# Fitting a nanobody to the helix and strand surface of HypA

How does a protein grip a surface where greasy side chains, charged groups and exposed backbone lie side by side? Each calls for different chemistry, and a side chain suited to one may sit badly beside the next. The site considered here poses this problem. It belongs to the hydrogenase maturation factor HypA from Azospirillum, and the binder is a nanobody of 120 residues.

Target sequence: MHELSLCERLLDLLQEESRRHAFRRVTRIRLAVGQFACVDPDALRFAFDVVRRDTLADGAAVDIVQPPGLVWCDDCACEREVPSRLACCPTCGGQRLSPRGGDDLTLVELEVV

Starting nanobody: QVQLQESGGGLVQAGGSLRLSCAASGSDSSIQRMGWYRQAPGKQRELVAAIYSDGGTRYANSVKGRFTISRDNAANTVYLQMNSLKPEDTAVYYCNVRARYGPILSTDYWGQGTQVTVSS

Structure prediction before any mutation:
């Protein structure tokens, strides 16, 4: 359900991009599934294969990467990559962290014709 | 829906400066992040600098203290001021904009790239 709904929204985005940029088909899609996004990449790929049949994205190569979560640590004054939703900076132990990425599904890149 | 217009690349001597700019257009401005990546021959594309909607910035370690990212929110334009350039900074520089499309889905838009060449 969750992955299927995400794939339907992704397809809507691709169709909007097609109308705006006047391309007819997608040949390659690169997705980033952030480690904090609570999305299973295998389930996402399966759901997308179903949803994309007979669409402009049918037959496109799909690349999925899983970037780590990124936070800003106020105490270190820098960004840190974290493997999980930890309460502490992995370097200094500080708890003043602001999110910077890895909590969403991102359409990183398209190749089109 | 974001269209990008890049400018500012070129050839410069080591120690010199360049300023890159990238204007993002499109009436649906839910931009989360703007920034620059670069790709040198034989290397993978790497982040150079990013500026987030809350004003936070991120820099690659190799450019900290030399490069400054800034943006003009009214013009949806991001700038990269590159000072103290080194031959190792030679690469194609790509503008990148990440825009929100719904509660969890985002999309990246990429410029066509501009060549920066730093001669020793």
């Amino acid at each position: 359900m969750h992955e299927l709904s995400l794939c339907e929204r992704l397809l809507d985005l691709l169709q909007e991009e097609s109308r705006r940029h006047a391309f007819r088909r997608v040949t390659r899609i690169r997705l980033a599934v952030g480690q904090f996004a609570c999305v299973d990449p295998d389930a996402l790929r399966f759901a997308f294969d179903v949803v994309r049949r007979d669409t402009l994205a049918d037959g496109a190569a799909v690349d999925i990467v899983q970037p780590p979560g990124l936070v800003w640590c106020d105490d270190c004054a820098c960004e840190r990559e974290v493997p999980s939703r930890l309460a502490c900076c992995p370097t200094c132990g500080g708890q003043r962290l602001s999110p910077r990425g890895g909590d969403d599904l991102t359409l990183v890149e398209l190749e089109v014709v | 829906q974001v269209q990008l217009q890049e400018s500012g690349g070129g050839l410069v001597q080591a120690g010199g400066s360049l300023r890159l700019s990238c204007a993002a257009s499109g009436s649906d401005s839910s931009i989360q992040r703007m920034g620059w990546y670069r790709q040198a021959p034989g290397k993978q594309r790497e982040l150079v600098a990013a500026i987030y909607s809350d004003g936070g910035t991120r820099y690659a370690n190799s450019v900290k203290g030399r490069f400054t990212i800034s943006r003009d929110n009214a013009a949806n334009t991001v700038y990269l001021q590159m000072n103290s350039l080194k031959p190792e900074d030679t690469a194609v520089y790509y503008c990148n904009v990440r825009a929100r499309y719904g509660p969890i889905l985002s999309t990246d838009y990429w410029g066509q790239g501009t060549q920066v060449t730093v001669s020793s």

Nothing here is measured: the structures are computed, and the effect of each swap is inferred from the predicted interface. Residues are numbered sequentially along each chain, not by an antibody scheme.

At the start, the nanobody's CDR3 loop pairs its backbone with the target strand at L105 and L107 and reaches the helix carrying target R9, L13 and E16. CDR2 meets a charged patch formed by target E79 and R100. Each round alters the best design so far, called the parent.

## Round 1: R to D at position 98, Y to K at 101, Y to M at 109

Relative to the parent, these swaps are predicted to make the nanobody a poorer binder of HypA. All lie in CDR3. In the parent, R98 rests against target T106, Y101 covers target L13 and hydrogen-bonds to target E16, and Y109 hydrogen-bonds to target E17. The variant has no reliable modelled pose, so the loss cannot be traced to any one swap.

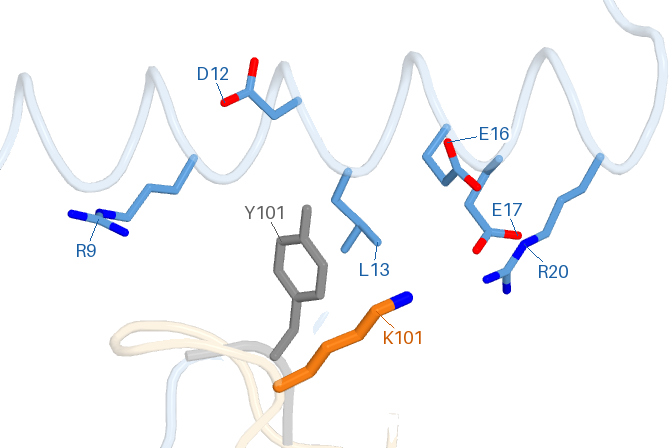
Y to K at position 101 near target L13, E16 and E17, with the old side chain gray, the new one orange and target residues blue. Dashes in these pictures mark polar contacts in a single prediction; the description keeps to bonds found in a majority of the models.

## Round 2: Y to R at position 52, D to E at 54, Y to F at 101

The nanobody bearing these swaps is expected to stick less well than the parent. In the parent's CDR2, Y52 hydrogen-bonds to target E79 and leans on target R100, which forms a salt bridge with binder D54. Arginine could bring repulsion to that spot, while phenylalanine at 101 lacks the hydroxyl available to target E16. With the variant's placement uncertain, both explanations remain guesses.

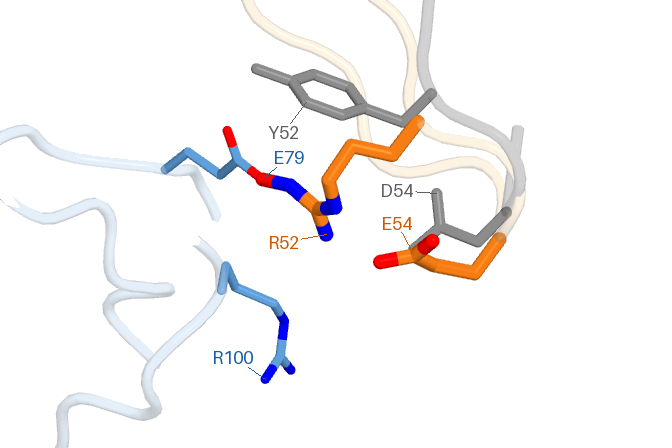
Y to R at position 52 and D to E at 54, with target E79 and R100.

## Round 3: D to A at position 108

Versus the parent, this variant binds about equally well in the prediction. Like the aspartate, alanine in this CDR3 position pairs its backbone with target L107 and touches target V108. Binder R98 trades target T106 for a salt bridge with target D104, and binder Y109 loses its bond to target E17. These shifts may roughly cancel, and the parent stays.

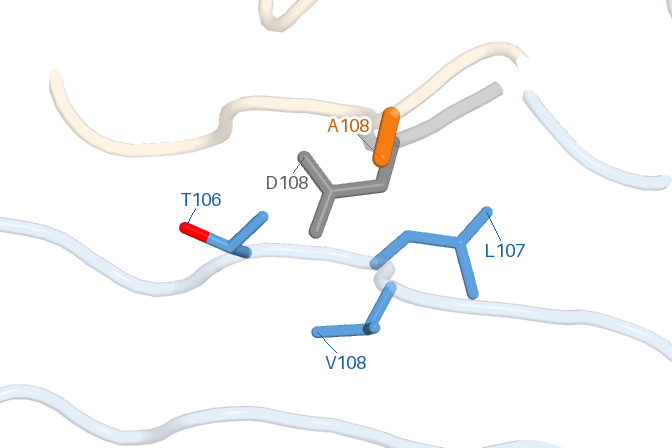
D to A at position 108, with target T106, L107 and V108.

## Round 4: S to P at position 106

Proline here is predicted to make the nanobody a poorer binder than its parent. Binder S106 lies in the paired stretch of CDR3, bonding backbone to backbone with target L105 and L107, and also hydrogen-bonds to target D104. Proline has no amide hydrogen to donate and fits strands poorly. It probably disrupts the pairing, though no dependable pose is available to show this.

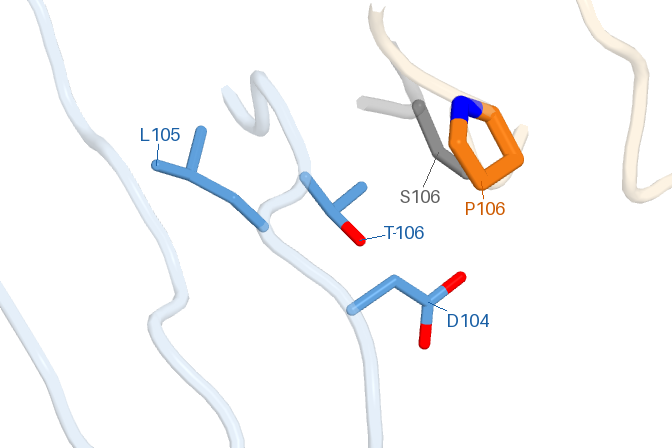
S to P at position 106, with target D104, L105 and T106.

## Round 5: Y to L at position 52

The leucine variant is expected to stick to HypA less well than the parent. Its position on the target is unresolved. Leucine offers neither a flat ring to lay against target R100 nor a polar group for the surrounding charges, which may explain the loss.

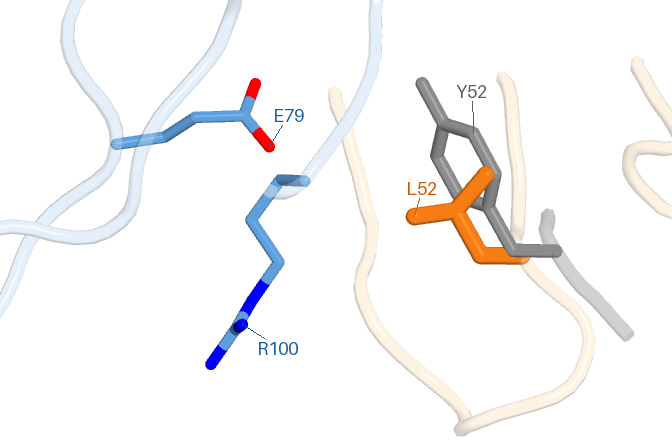
Y to L at position 52, with target E79 and R100.

## Round 6: Y to F at position 52, R to T at 58

Versus the parent, this CDR2 pair gives about the same predicted binding. Binder F52 keeps a ring against target R100 but loses the hydrogen bond to target E79. Binder T58 hydrogen-bonds to that glutamate, replacing the arginine's salt bridge. The patch seems to tolerate this simpler arrangement, but the parent is retained.

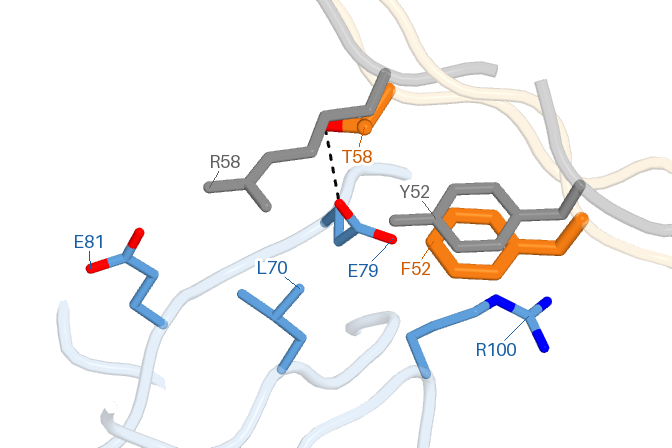
Y to F at position 52 and R to T at 58, with target L70, E79, E81 and R100.

## Round 7: T to Y at position 57, R to T at 98, L to W at 105

Relative to the parent, these swaps yield a poorer predicted binder. Binder T57 only grazes target W72, and binder R98 meets target T106. Binder L105 nestles among target R9, L13 and L105, between helix and strand. Tryptophan may be too bulky there, but three swaps and no trustworthy pose leave the cause open.

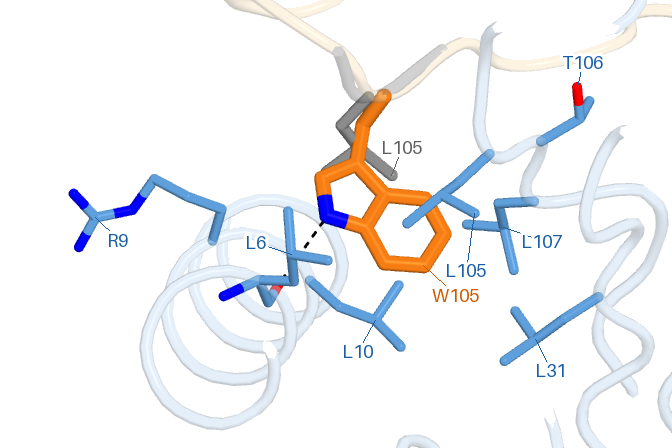
L to W at position 105, with target L6, R9, L10 and L105.

## Round 8: R to Y at position 58, L to K at 105, S to M at 106

The nanobody bearing these swaps is predicted to stick less well than the parent. It gives up the arginine that pairs with target E79 and the serine that bonds to target D104. Lysine at 105 would also bring positive charge among the target's leucines and close to its R9. That is a plausible penalty, although the variant cannot be placed with confidence.

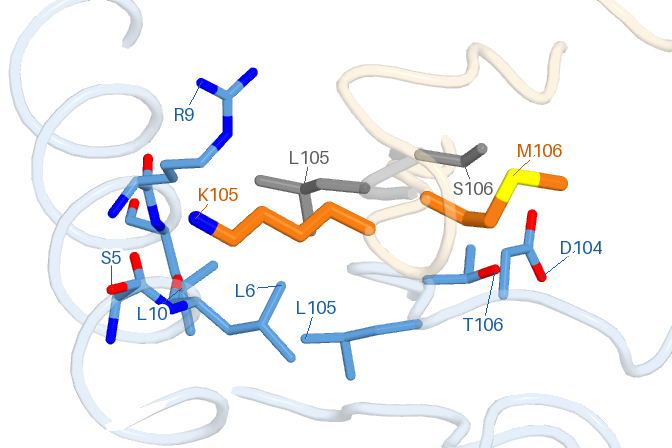
L to K at position 105 and S to M at 106, laid onto the parent's pose near target R9, D104, L105 and T106.

## Round 9: R to A at position 58, G to N at 102

Versus the parent, this variant is computed to bind worse, and its pose is uncertain. Alanine at 58 cannot bond to target E79 as arginine and threonine do. Binder G102 hardly reaches target R9, but glycine allows backbone angles that the CDR3 turn may need. Either swap could be responsible.

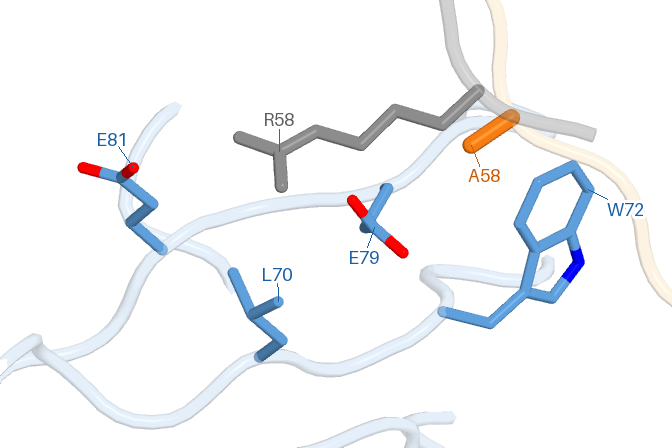
R to A at position 58, with target L70, W72, E79 and E81.

## Round 10: P to W at position 103, D to V at 108

These swaps are predicted to make a poorer binder than the parent. Binder P103 only brushes target R9, while binder D108 pairs with the target strand at L107. The variant replaces a rigid loop residue with a large ring and removes a charge. No clear pose emerges to separate the two effects.

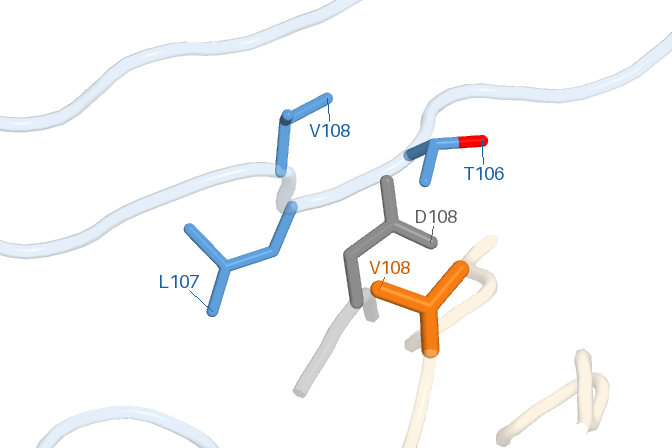
D to V at position 108, with target T106, L107 and V108.

## Round 11: S to L at position 106

The nanobody bearing this leucine is expected to stick better than the parent. Binder L106 loses serine's hydrogen bond to target D104 but lies against both that residue and target T106, with the backbone pairing intact. Elsewhere, binder R58 gains a salt bridge with target E81, and binder Y52 slips off target R100. Added packing may outweigh the lost bond. This variant becomes the parent.

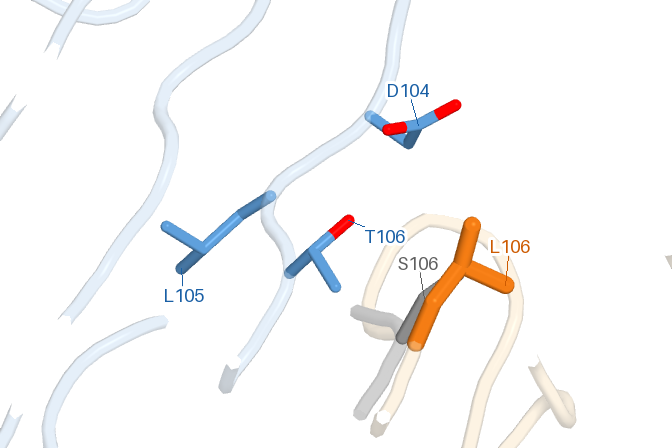
S to L at position 106, with target D104, L105 and T106.

## Round 12: I to G at position 104, L to S at 106, T to V at 107

Versus the parent, this combination binds better in the prediction. Binder G104 gives up isoleucine's contacts with target L6 and D104 but keeps its backbone bond to target L105. The restored S106 again hydrogen-bonds to target D104. Binder V107 loses threonine's bond to the target L107 backbone and presents a wholly nonpolar side chain to target L13. Binder L105 shifts from target L13 to L10.

The loop may be settling more comfortably, though no single swap can take the credit. All three are carried forward, so the parent now differs from the start only at 104 and 107.

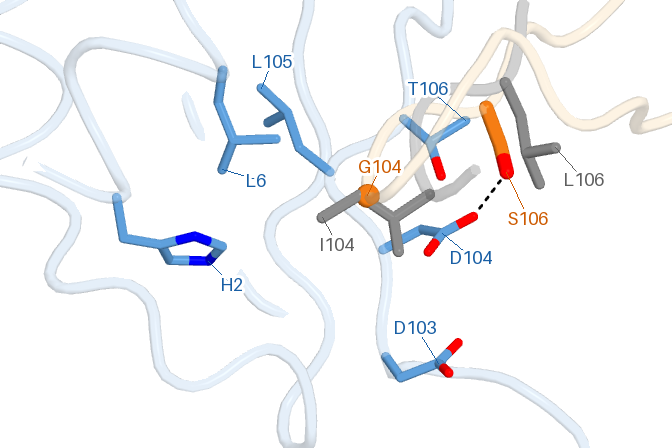
I to G at position 104 and L to S at 106, with target L6, D104, L105 and T106.

## Round 13: D to A at position 108

Relative to the new parent, this swap makes a poorer predicted binder. Alanine retains the backbone bond to target L107 and the contact with target V108, so the contacts do not explain the decline. A swap that is neutral in round 3 need not remain so once its neighbors change.

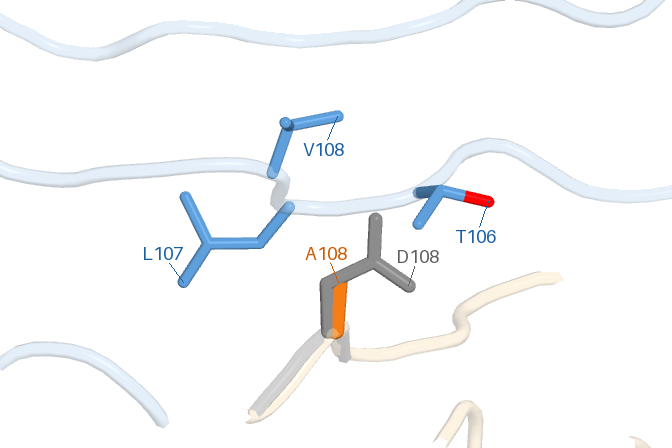
D to A at position 108, beside target T106, L107 and V108.

## Round 14: G to Y at position 56

The nanobody bearing this tyrosine is expected to stick about as well as the parent. Binder G56, in CDR2, scarcely meets target R100, whereas the tyrosine reaches target W72 and hydrogen-bonds to target E79. The new contacts bring no evident gain, and the swap is not kept.

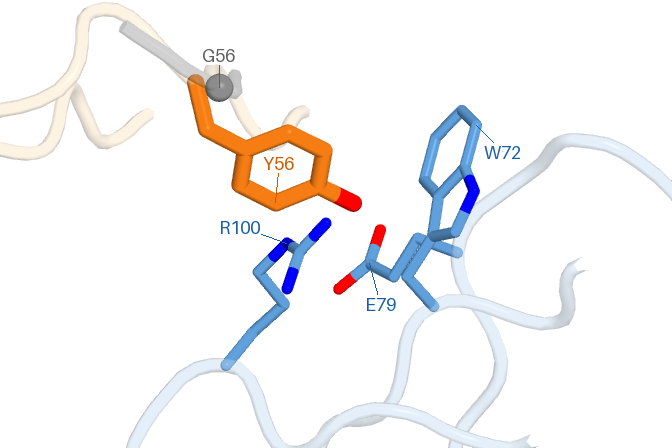
G to Y at position 56, with target W72, E79 and R100.

## Round 15: T to V at position 57, L to G at 105

Versus the parent, this pair is modelled to bind worse. Binder T57 has only a marginal contact with target E79, and valine has no consistent contact. Glycine at 105 gives up leucine's packing against target R9, L10 and L105, although binder V107 gains contact with target L107. The emptied space is the likelier cause, but the swaps are not tested separately.

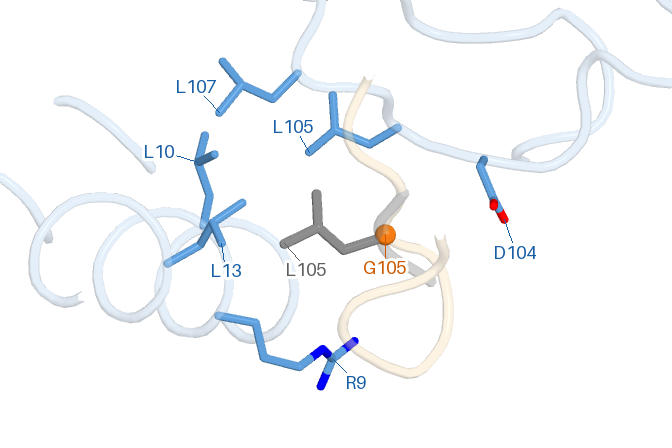
L to G at position 105, with target R9, L10, L13 and L105.

## Round 16: P to V at position 103

Valine here is predicted to give a binder equivalent to the parent. It keeps the backbone hydrogen bond that proline now makes to target R9 but loses the packing against that residue, while binder Y52 regains contact with target R100. The proline ring appears dispensable, but with no gain the parent stays.

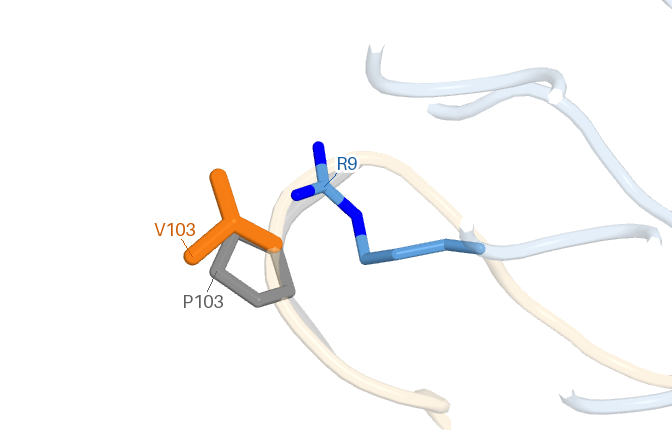
P to V at position 103, with target R9.

## Round 17: Q to L at position 32, G to Y at 56

The nanobody bearing both swaps is expected to stick about as well as the parent. Position 32, in CDR1, only skims target D104 with either side chain. Binder Y56 lies against target W72 and E79 and hydrogen-bonds to the latter, while binder S106 moves its hydrogen bond from target D104 to T106. The outcome matches that of the tyrosine alone, and neither swap is kept.

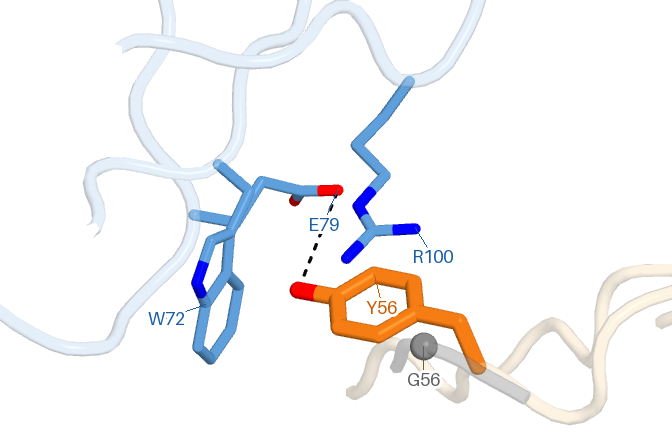
G to Y at position 56, beside target W72, E79 and R100.

## Round 18: Y to D at position 52, G to Y at 56

Versus the parent, this pair is predicted to bind better. The parent's Y52 makes only glancing contact with target L70, E79 and R100. Aspartate instead forms a salt bridge with target R100, despite sitting near the like charge of target E79. Binder Y56 now spans target W72, E79 and R100 and hydrogen-bonds to the E79 backbone.

Elsewhere, binder Y101 gains a backbone bond to target R9, binder L105 leaves target L10, and binder R58 comes near the positive target R100. Since Y56 alone is neutral on this same parent, the aspartate makes the difference, though it may need the tyrosine beside it. Both swaps are carried forward.

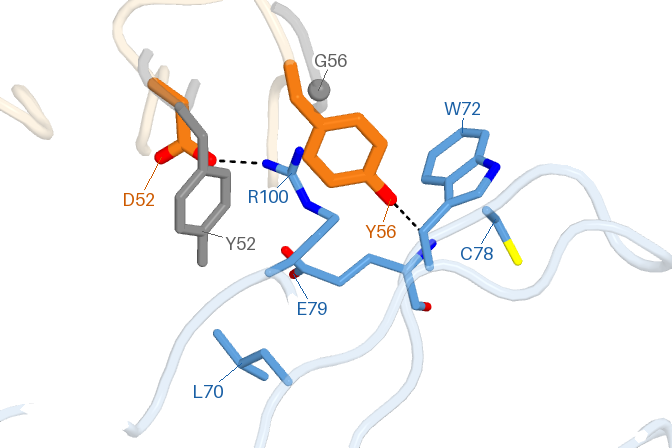
Y to D at position 52 and G to Y at 56, with target W72, E79 and R100.

## Round 19: D to A at position 108

Relative to this parent, alanine is predicted to make the nanobody a far poorer binder. The backbone bond to target L107 survives, but contact with target V108 disappears. Binder R98 turns from target T106 to a salt bridge with target D104. Binder Y101 loses its hydrogen bond to target E16, and framework R45 its salt bridge with target E109. The aspartate may help hold the loop in shape, a role that would matter more in some backgrounds than others. The parent stays.

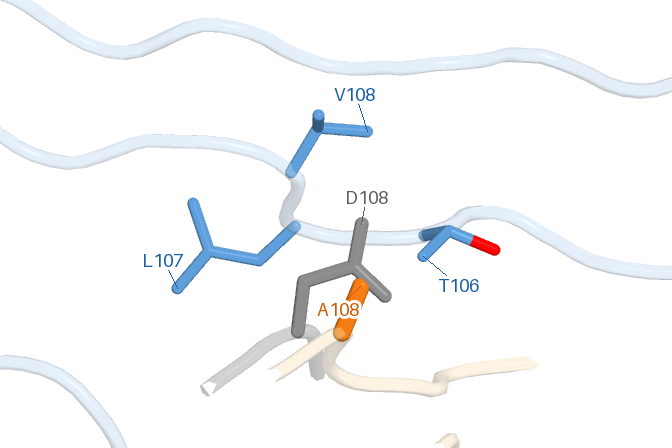
D to A at position 108, next to target T106, L107 and V108.

## The resulting design

The best design is that of round 18, with Y to D at position 52, G to Y at 56, I to G at 104 and T to V at 107. It is predicted to bind far better than the starting nanobody, and its modelled interface is of moderate confidence.

Final nanobody: QVQLQESGGGLVQAGGSLRLSCAASGSDSSIQRMGWYRQAPGKQRELVAAIDSDGYTRYANSVKGRFTISRDNAANTVYLQMNSLKPEDTAVYYCNVRARYGPGLSVDYWGQGTQVTVSS

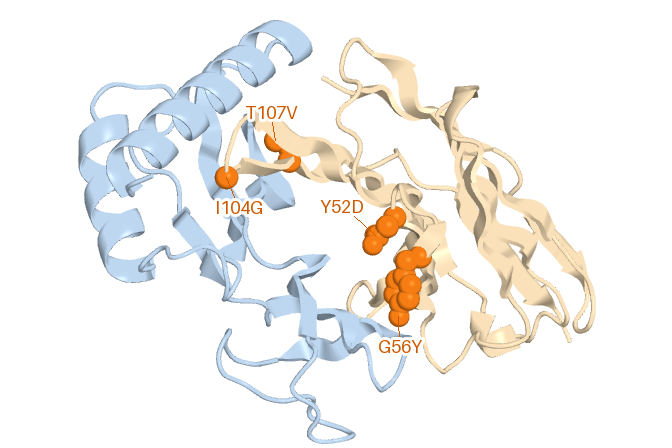
The final complex, with HypA pale blue, the nanobody pale orange and the side chains that differ from the start as orange spheres.

## What HypA asks of a binder

The predictions favor a CDR3 that pairs with the target strand at L105 and L107, using the backbone of binder positions 104, 106 and 108. Position 106 accepts serine or leucine, but proline should be avoided. Position 108 is best left as aspartate, since alanine ranges from neutral to very costly.

Toward the helix, the favored design places leucine at 105 against target R9 and L105, valine at 107 against target L13, and tyrosine at 101 against target L13 and E16. Glycine at 104 is favored together with that valine. Variants with tryptophan, lysine or glycine at 105 all fare worse, as do those replacing binder R98 or Y101, though always in company with other swaps.

At the charged patch, the predictions favor aspartates at binder positions 52 and 54 facing target R100, a tyrosine at 56 reaching target W72, and a hydrogen-bond donor such as arginine at 58 for target E79. Leucine at 52 is disfavored, and the ring at 56 brings no gain by itself. Each side chain has to suit both the target and its own neighbors in the binder.